Q: The target is a bacterial protein containing an iron dependent repressor metal binding and dimerisation domain.

Target sequence: MKKDLHSFSDVWKSFDSQPLTHSMAHYLLAISELRHERGYARITDVAKRLGITKGAASIALKAMREKKFIKEDENRMLFLTQRGIRAAKNISGSRAALLKFIHEVLGIEENIALEDACKIEHLISRTTTDMLVRFTRFIVNNPLGSELISKFKCSRKSYSS

Starting minibinder: SIRDRYFFLKGEIIGMRVKLAMYEIFLRIAGDREDKRELRRKIREMRRDIRVFERDLERLLAQ

This is the structural model for those sequences.
Amino acid sequence: MKKDLHSFSDVWKSFDSQPLTHSMAHYLLAISELRHERGYARITDVAKRLGITKGAASIALKAMREKKFIKEDENRMLFLTQRGIRAAKNISGSRAALLKFIHEVLGIEENIALEDACKIEHLISRTTTDMLVRFTRFIVNNPLGSELISKFKCSRKSYSS
Amino acid sequence: SIRDRYFFLKGEIIGMRVKLAMYEIFLRIAGDREDKRELRRKIREMRRDIRVFERDLERLLAQ
Repeated sequence: MKKDLHSFSDVWKSFDSQPLTHSMAHYLLAISELRHERGYARITDVAKRLGITKGAASIALKAMREKKFIKEDENRMLFLTQRGIRAAKNISGSRAALLKFIHEVLGIEENIALEDACKIEHLISRTTTDMLVRFTRFIVNNPLGSELISKFKCSRKSYSS
Repeated sequence: SIRDRYFFLKGEIIGMRVKLAMYEIFLRIAGDREDKRELRRKIREMRRDIRVFERDLERLLAQ
């Protein structure tokens, strides 16, 4: 019997409230850096720092304002909230960790790994992501794990029999 | 670099398309009228936002 969520409304709204992504971390860091360097941050400054158009930056920043990671004052200057400051400090590259696992551990070509990491980071729970990050670090940094990865990668040709 | 900006924009577009697909699934199975209305609004909004990022990527590739 399923007990994770009480109603269908709870299910889709839980999905809608997905945690901070790698992309969002870049926007928060850009704001933080601009404010440190010059004392203020505007949408155009963030767009220039990231190398994207104002339109694209505006969409992403609106999403982050709605999630309470940033706020905008009466002069349209951007500030990190306390939630945003904590998020920026705890930048968990869930995309980066997924990419590292798929590319370096599984041996999947980088472009494919990037696409899959971008897809998966929106679909799995933070609990699963955190454990995957932990597992990846453990196996990569352990001599027995590194040997196992190497043996696994060498065994890929046996699949084509 | 152009490569870094390409991967950044592509990642954004992929993420939005995944969310869009999930909202479309949720709309198909939603029974509640208010949920359907809100999901339709989010789908329209997401489609508009994807087009903005796609145009940004097209501009990058045209350089």

A: The structures and binding effects here, however plausible, are computed rather than measured.

Q: The binder's Glu12, in helix 1, packs against and hydrogen-bonds to target Ser23. Is changing Glu12 to His predicted to be enhancing, neutral or detrimental?

A: Enhancing. His12 still rests on Ser23 and adds packing and a hydrogen bond with target Tyr27. A ring with polar nitrogens probably suits this aromatic, hydroxyl-bearing patch. This candidate becomes the parent.

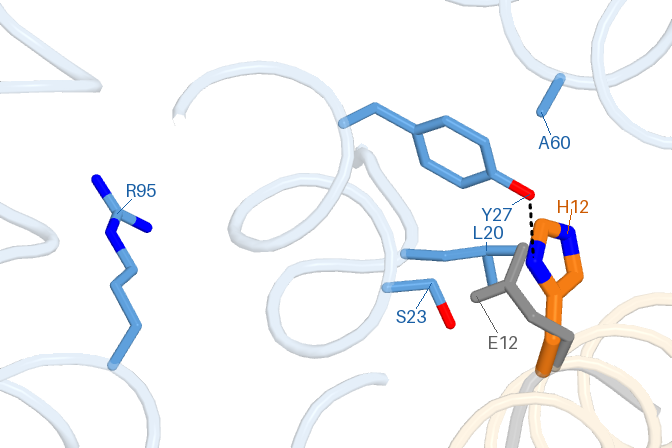
Glu12 to His near target Ser23 and Tyr27, with the old side chain gray, the new one orange and target residues blue. In every panel, a dashed line is a polar contact in that particular model; the text goes by what most predictions agree on, which may be fewer bonds.

Q: Binder Lys19 touches target Phe15 and Leu20 and bonds to the backbone of Asp16 and Gln18. Binder Asp56, in helix 2, hydrogen-bonds to target Thr53. Does changing Lys19 to His and Asp56 to Ile reduce predicted affinity?

A: Yes, it seems to decrease. His19 touches target Phe15 and His122 without those backbone bonds, and Ile56 finds no steady partner. Isoleucine's inability to hydrogen-bond to Thr53 may contribute.

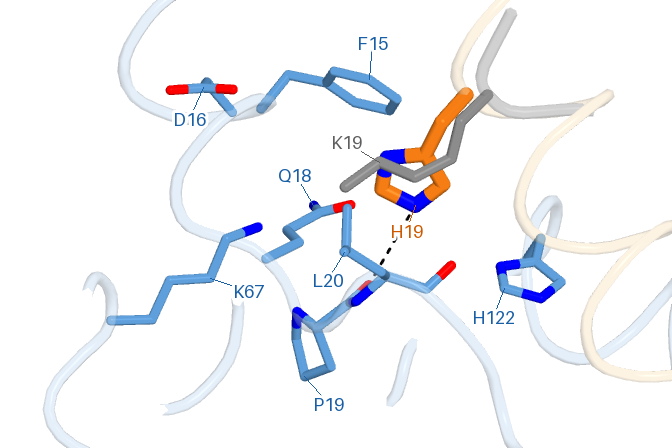
Lys19 to His near target Phe15, Asp16, Leu20 and His122.

Q: In binder helix 1, Arg5 lies against target Gly51, and Leu9 against target Ile52. What consequence do Arg5 to Ser and Leu9 to Phe have for modelled binding?

A: It becomes weaker. Phe9 keeps the Ile52 contact, but Ser5 only grazes the target, and binder Asp56 loses its bond to the Thr53 backbone. The hold on this target loop probably loosens.

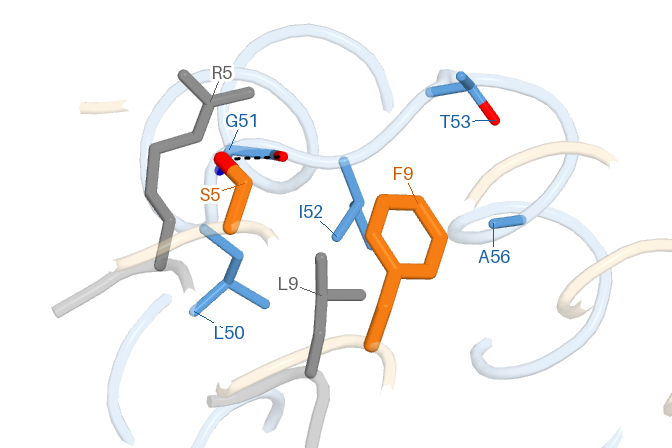
Arg5 to Ser and Leu9 to Phe beside target Leu50, Gly51, Ile52 and Thr53.

Q: Where does Leu9 to Gln alone, at that Ile52 contact, land relative to the parent in the predictions?

A: On par. Gln9 packs on target Ile52 and bonds to the Gly51 backbone, while binder Phe8 loses Ile52. Gain and loss may cancel, and the parent stays.

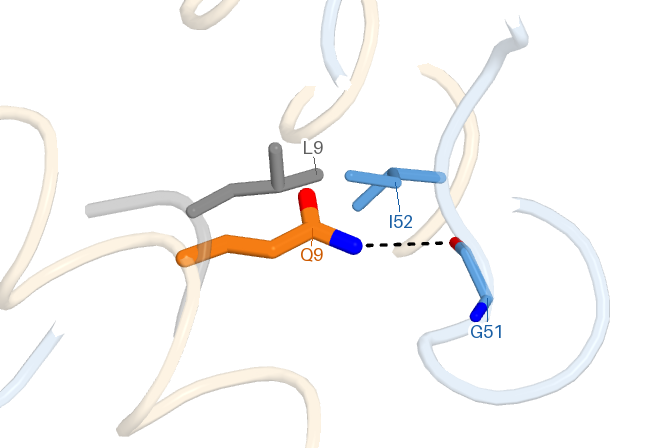
Leu9 to Gln beside target Gly51 and Ile52.

Q: Ala30, in the binder's loop, touches target Phe8. Phe53, in helix 2, covers target Ala56 and Ile59. Do Ala30 to Phe and Phe53 to Ser improve predicted binding?

A: No, they bring a large regression. The binder cannot be placed confidently, so its contacts are unknown. Crowding at position 30 or lost hydrophobic bulk at 53 could be responsible.

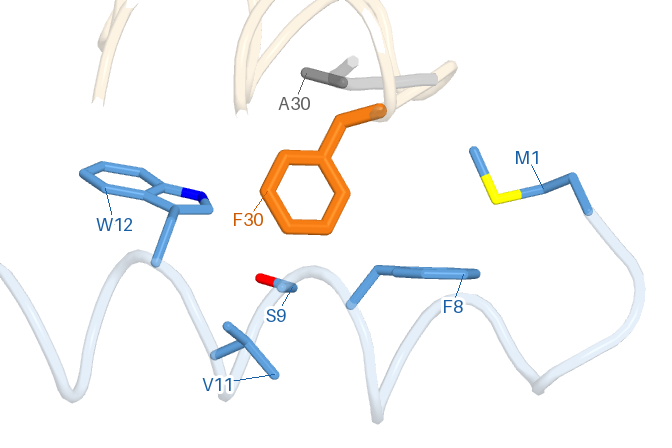
Ala30 to Phe near target Phe8, Val11 and Trp12.

Q: Arg59, late in binder helix 2, only brushes target Thr53. Does Arg59 to Gln hurt modelled binding?

A: No, it is essentially unchanged. Gln59 is just as peripheral, which probably explains why the charge matters little. The parent stays.

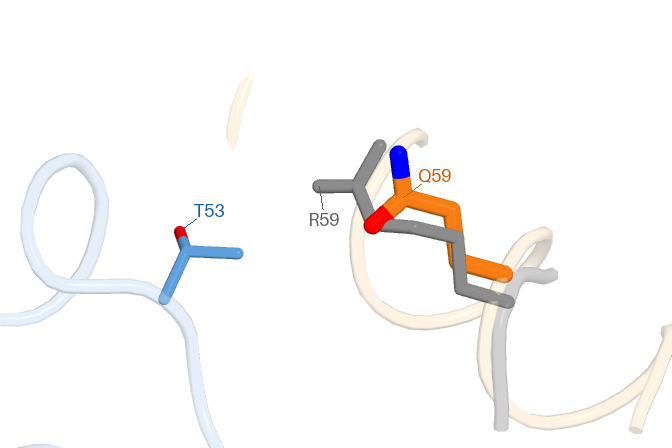
Arg59 to Gln near target Thr53.

Q: In binder helix 1, Ile14 packs against target Glu115 and Cys118, while Gly15 hardly reaches target Leu20 and His122. How would you classify the predicted effect of Ile14 to Lys with Gly15 to Ile?

A: Detrimental. Lys14 has no steady contact, Ile15 meets target Leu20, His22 and His122, and binder Lys19 loses a backbone bond. A branched hydrocarbon may fit poorly at this partly polar spot, but the two changes cannot be separated.

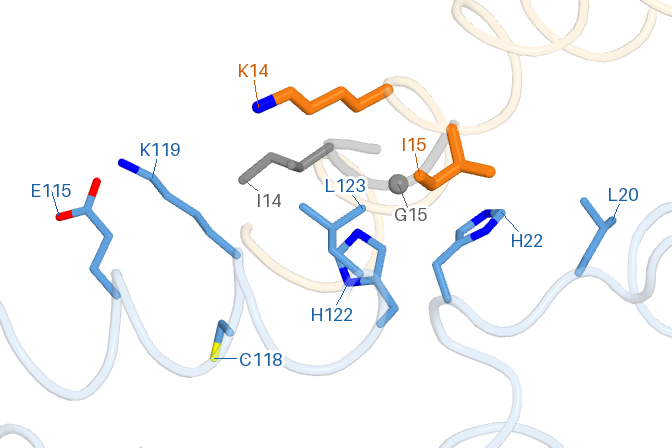
Ile14 to Lys and Gly15 to Ile near target Leu20, His22, Glu115, Cys118 and His122.

Q: Besides its packing and backbone bonds, binder Lys19 sits near the like-charged target Lys67. Does Lys19 to Gln reduce computed affinity?

A: No, it seems steady, so the parent stays. Gln19 keeps only the contact with target Phe15. Relief from repulsion may offset the lost bonds. This also casts more suspicion on Asp56 to Ile in the earlier pair, though histidine is not glutamine.

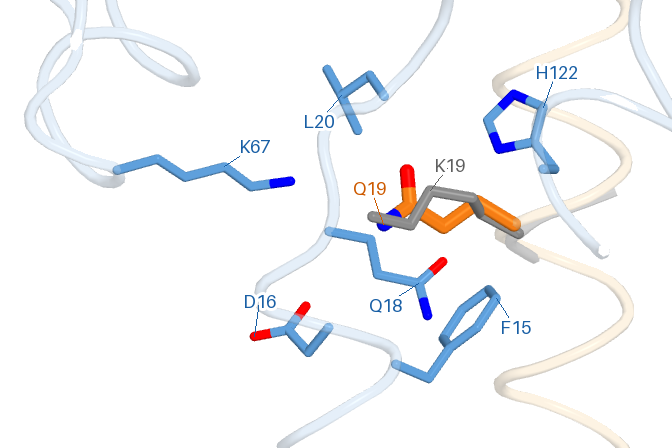
Lys19 to Gln near target Phe15, Asp16, Gln18 and Lys67.

Q: Binder His12 rests on target Ser23 and Tyr27, bonding to the latter. What does His12 to Ser do to predicted binding?

A: It weakens it. Ser12 scarcely reaches Ser23 and loses Tyr27 altogether. This lone change suggests that the position needs enough length to span both.

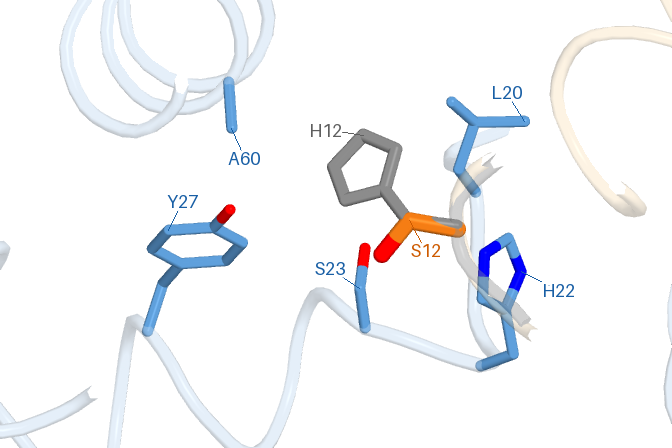
His12 to Ser near target Ser23 and Tyr27.

Q: Binder Gly15 makes almost no contact, while Tyr23, further along helix 1, packs on target Phe15 and Asp16 and bonds to Asp16. Where do the predictions put Gly15 to Glu with Tyr23 to His?

A: Above the parent, which this candidate replaces. His23 keeps the tyrosine's contacts. Glu15 hydrogen-bonds to target Thr21 and Ser23 and forms a salt bridge with Arg95, despite nearby Glu121. That polar network is the likelier source of the gain, although neither change appears alone.

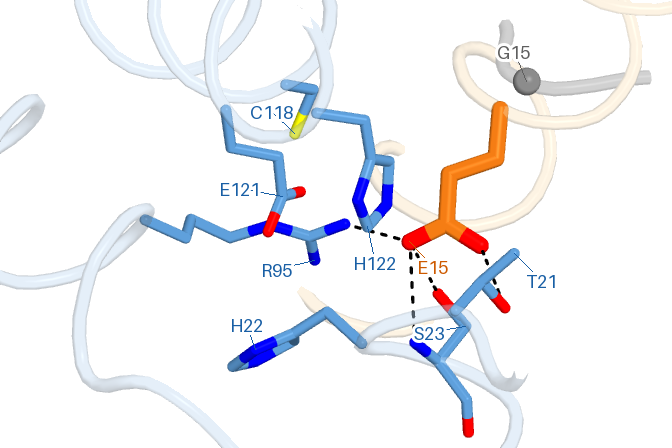
Gly15 to Glu among target Thr21, Ser23, Arg95 and Glu121.

Q: Binder Ile29, at the end of helix 1, touches target Phe8, and binder Phe53 covers target Ala56 and Ile59. Is Ile29 to Met with Phe53 to Trp a predicted improvement?

A: No, a severe regression, with no reliable placement of the binder. Tryptophan may be too bulky here, but methionine could share the blame.

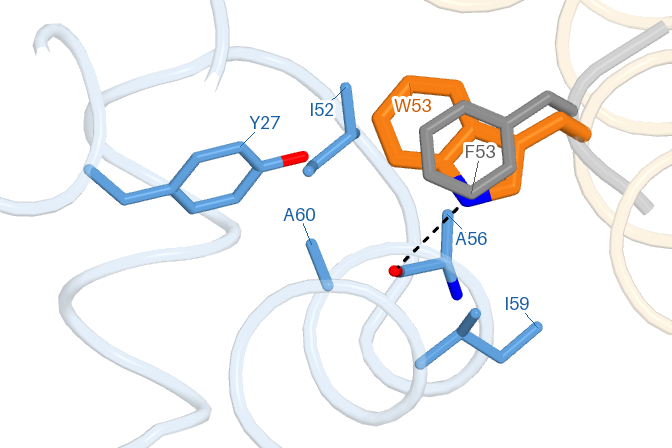
Phe53 to Trp near target Tyr27, Ile52, Ala56 and Ile59.

Q: Binder Phe7, in helix 1, packs on target Glu110 and Leu114. Binder Lys42, in helix 2, touches target Trp12 and forms a salt bridge with Asp16. Do Phe7 to Leu and Lys42 to Ile hurt modelled binding?

A: No, they help, and both carry forward. Leu7 only skims Leu114, and Ile42 keeps Trp12 without the salt bridge. Binder Glu15 also settles against target Leu20 and His22. A hydrophobic neighbour may suit Trp12, but the contacts don't clearly explain the gain.

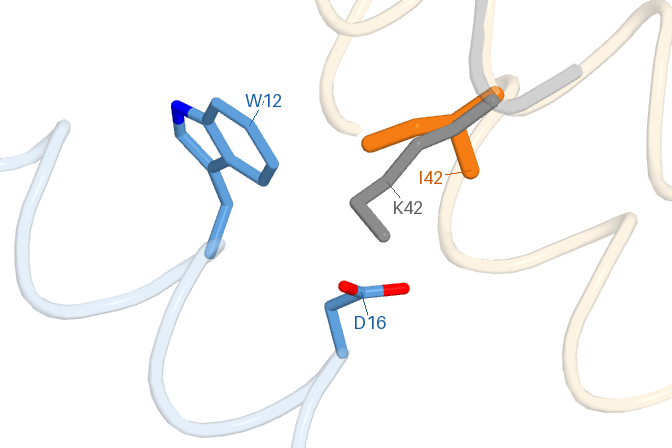
Lys42 to Ile beside target Trp12 and Asp16.

Q: Binder Ala30 still touches target Phe8, and binder Phe53 target Ala56 and Ile59. Are Ala30 to Trp and Phe53 to Tyr together expected to be enhancing, neutral or detrimental?

A: Detrimental. Trp30 reaches target Phe8 and Trp12, but binder Ile29 loses Phe8. Tyr53 keeps its packing and bonds to the backbone of target Ala56 and Ala60. The added bulk may disturb the fit more than the new contacts repay.

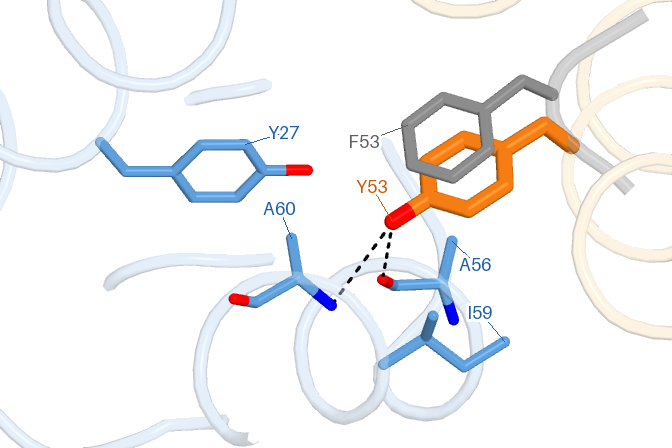
Phe53 to Tyr near target Ala56, Ile59 and Ala60.

Q: Binder His12 now packs on and bonds to both target Ser23 and Tyr27. Asp35, in binder helix 2, does likewise with target Ser9 and Trp12. Do His12 to Asn and Asp35 to Ser reduce predicted affinity?

A: Yes, it seems to fall sharply. Asn12 keeps both bonds but stops packing on Tyr27, Ser35 loses Ser9, and binder Glu15 slips off target Leu20 and His22. Hydrogen bonds alone may not be enough at position 12, though either change could contribute.

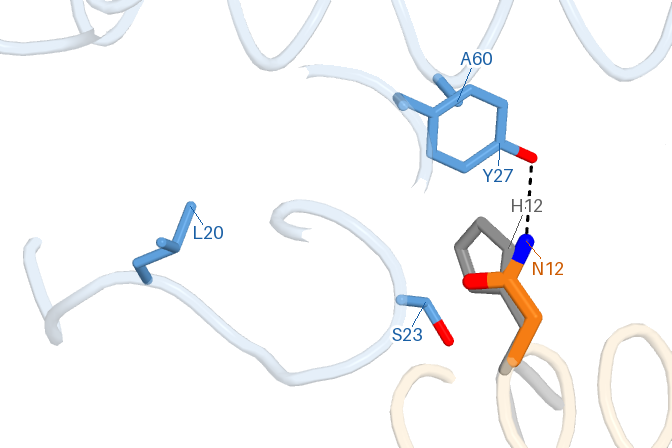
His12 to Asn near target Ser23 and Tyr27.

Q: In binder helix 2, Leu39 lies against target Trp12, and Val52 against target Ala56 and Ile59. What follows for computed binding from Leu39 to Met and Val52 to Tyr?

A: It becomes much weaker. Met39 adds a contact with target Phe8, while Tyr52 trades Ala56 for Gly55. A large ring may hold the helices apart, although its effect is not isolated.

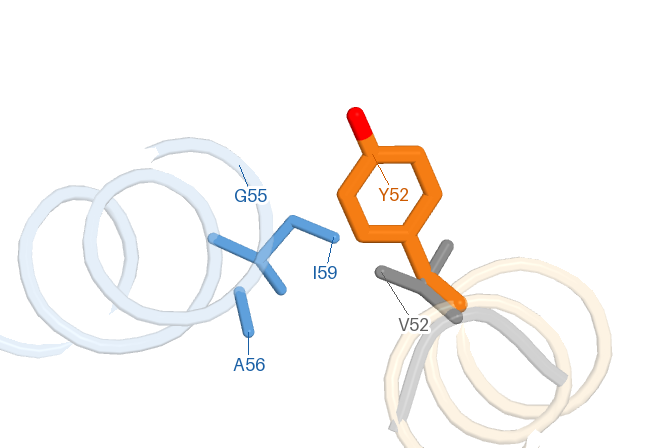
Val52 to Tyr against target Gly55, Ala56 and Ile59.

Q: Binder Ile14 packs on target Glu115 and Cys118. Where is Ile14 to Arg predicted to land relative to the parent?

A: Above it, so the change is kept. Arg14 has no steady target contact, and the salt bridge from binder Glu15 to target Arg95 disappears, so the contacts don't explain the gain. The isoleucine's packing appears dispensable.

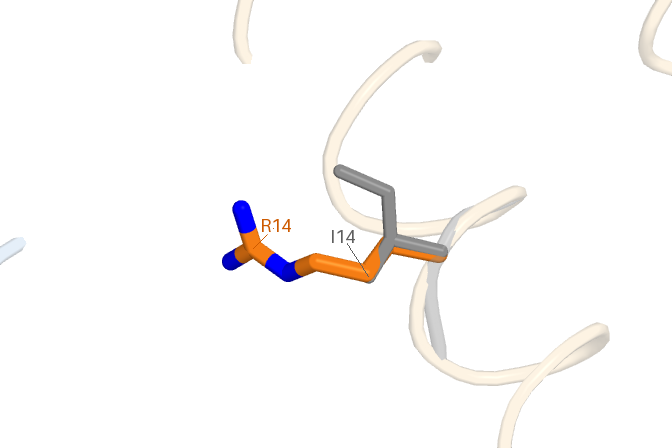
Ile14 to Arg, with the old binder laid onto the new pose and no target residue close enough to draw.

Q: Which design is best overall?

A: That last candidate, predicted to bind far better than the start. It carries Phe7 to Leu, Glu12 to His, Ile14 to Arg, Gly15 to Glu, Tyr23 to His and Lys42 to Ile.

Final sequence: SIRDRYLFLKGHIREMRVKLAMHEIFLRIAGDREDKRELRRIIREMRRDIRVFERDLERLLAQ

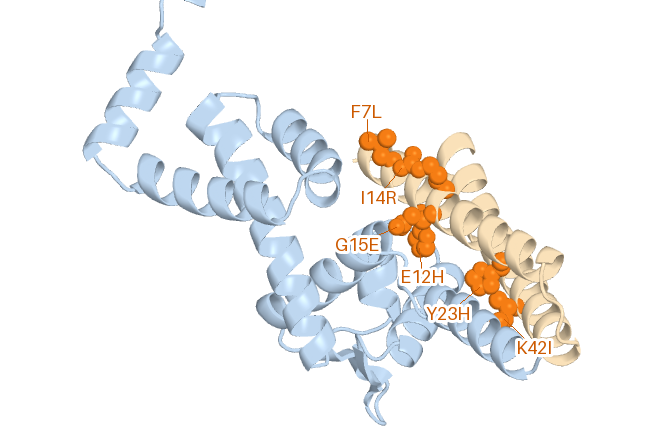
The final complex, with the target pale blue, the binder pale orange and side chains that differ from the start as orange spheres.

Q: What does this target want from a binder?

A: The predictions favor hydrophobic cover for target Phe8, Trp12 and Phe15, supplied by binder Met22, Phe26, Ile29, Ala30, Leu39 and Ile42. Binder Phe8 and Leu9 meet target Ile52, while Val52 and Phe53 cover target Ala56 and Ile59.

They also favor well-placed polar groups: binder His12 against target Ser23 and Tyr27, Glu15 along the target backbone from Thr21 to Ser23, His23 at target Asp16, and aspartates at binder 35 and 56 facing target Ser9 and Thr53. Binder positions 9, 19 and 59 tolerate glutamine, and 14 prefers arginine to isoleucine.

Avoid shortening the side chain at binder position 12. Be wary of large rings at 30 and 52 and of replacing Phe53, Asp35 or Asp56, though those warnings all come from paired changes.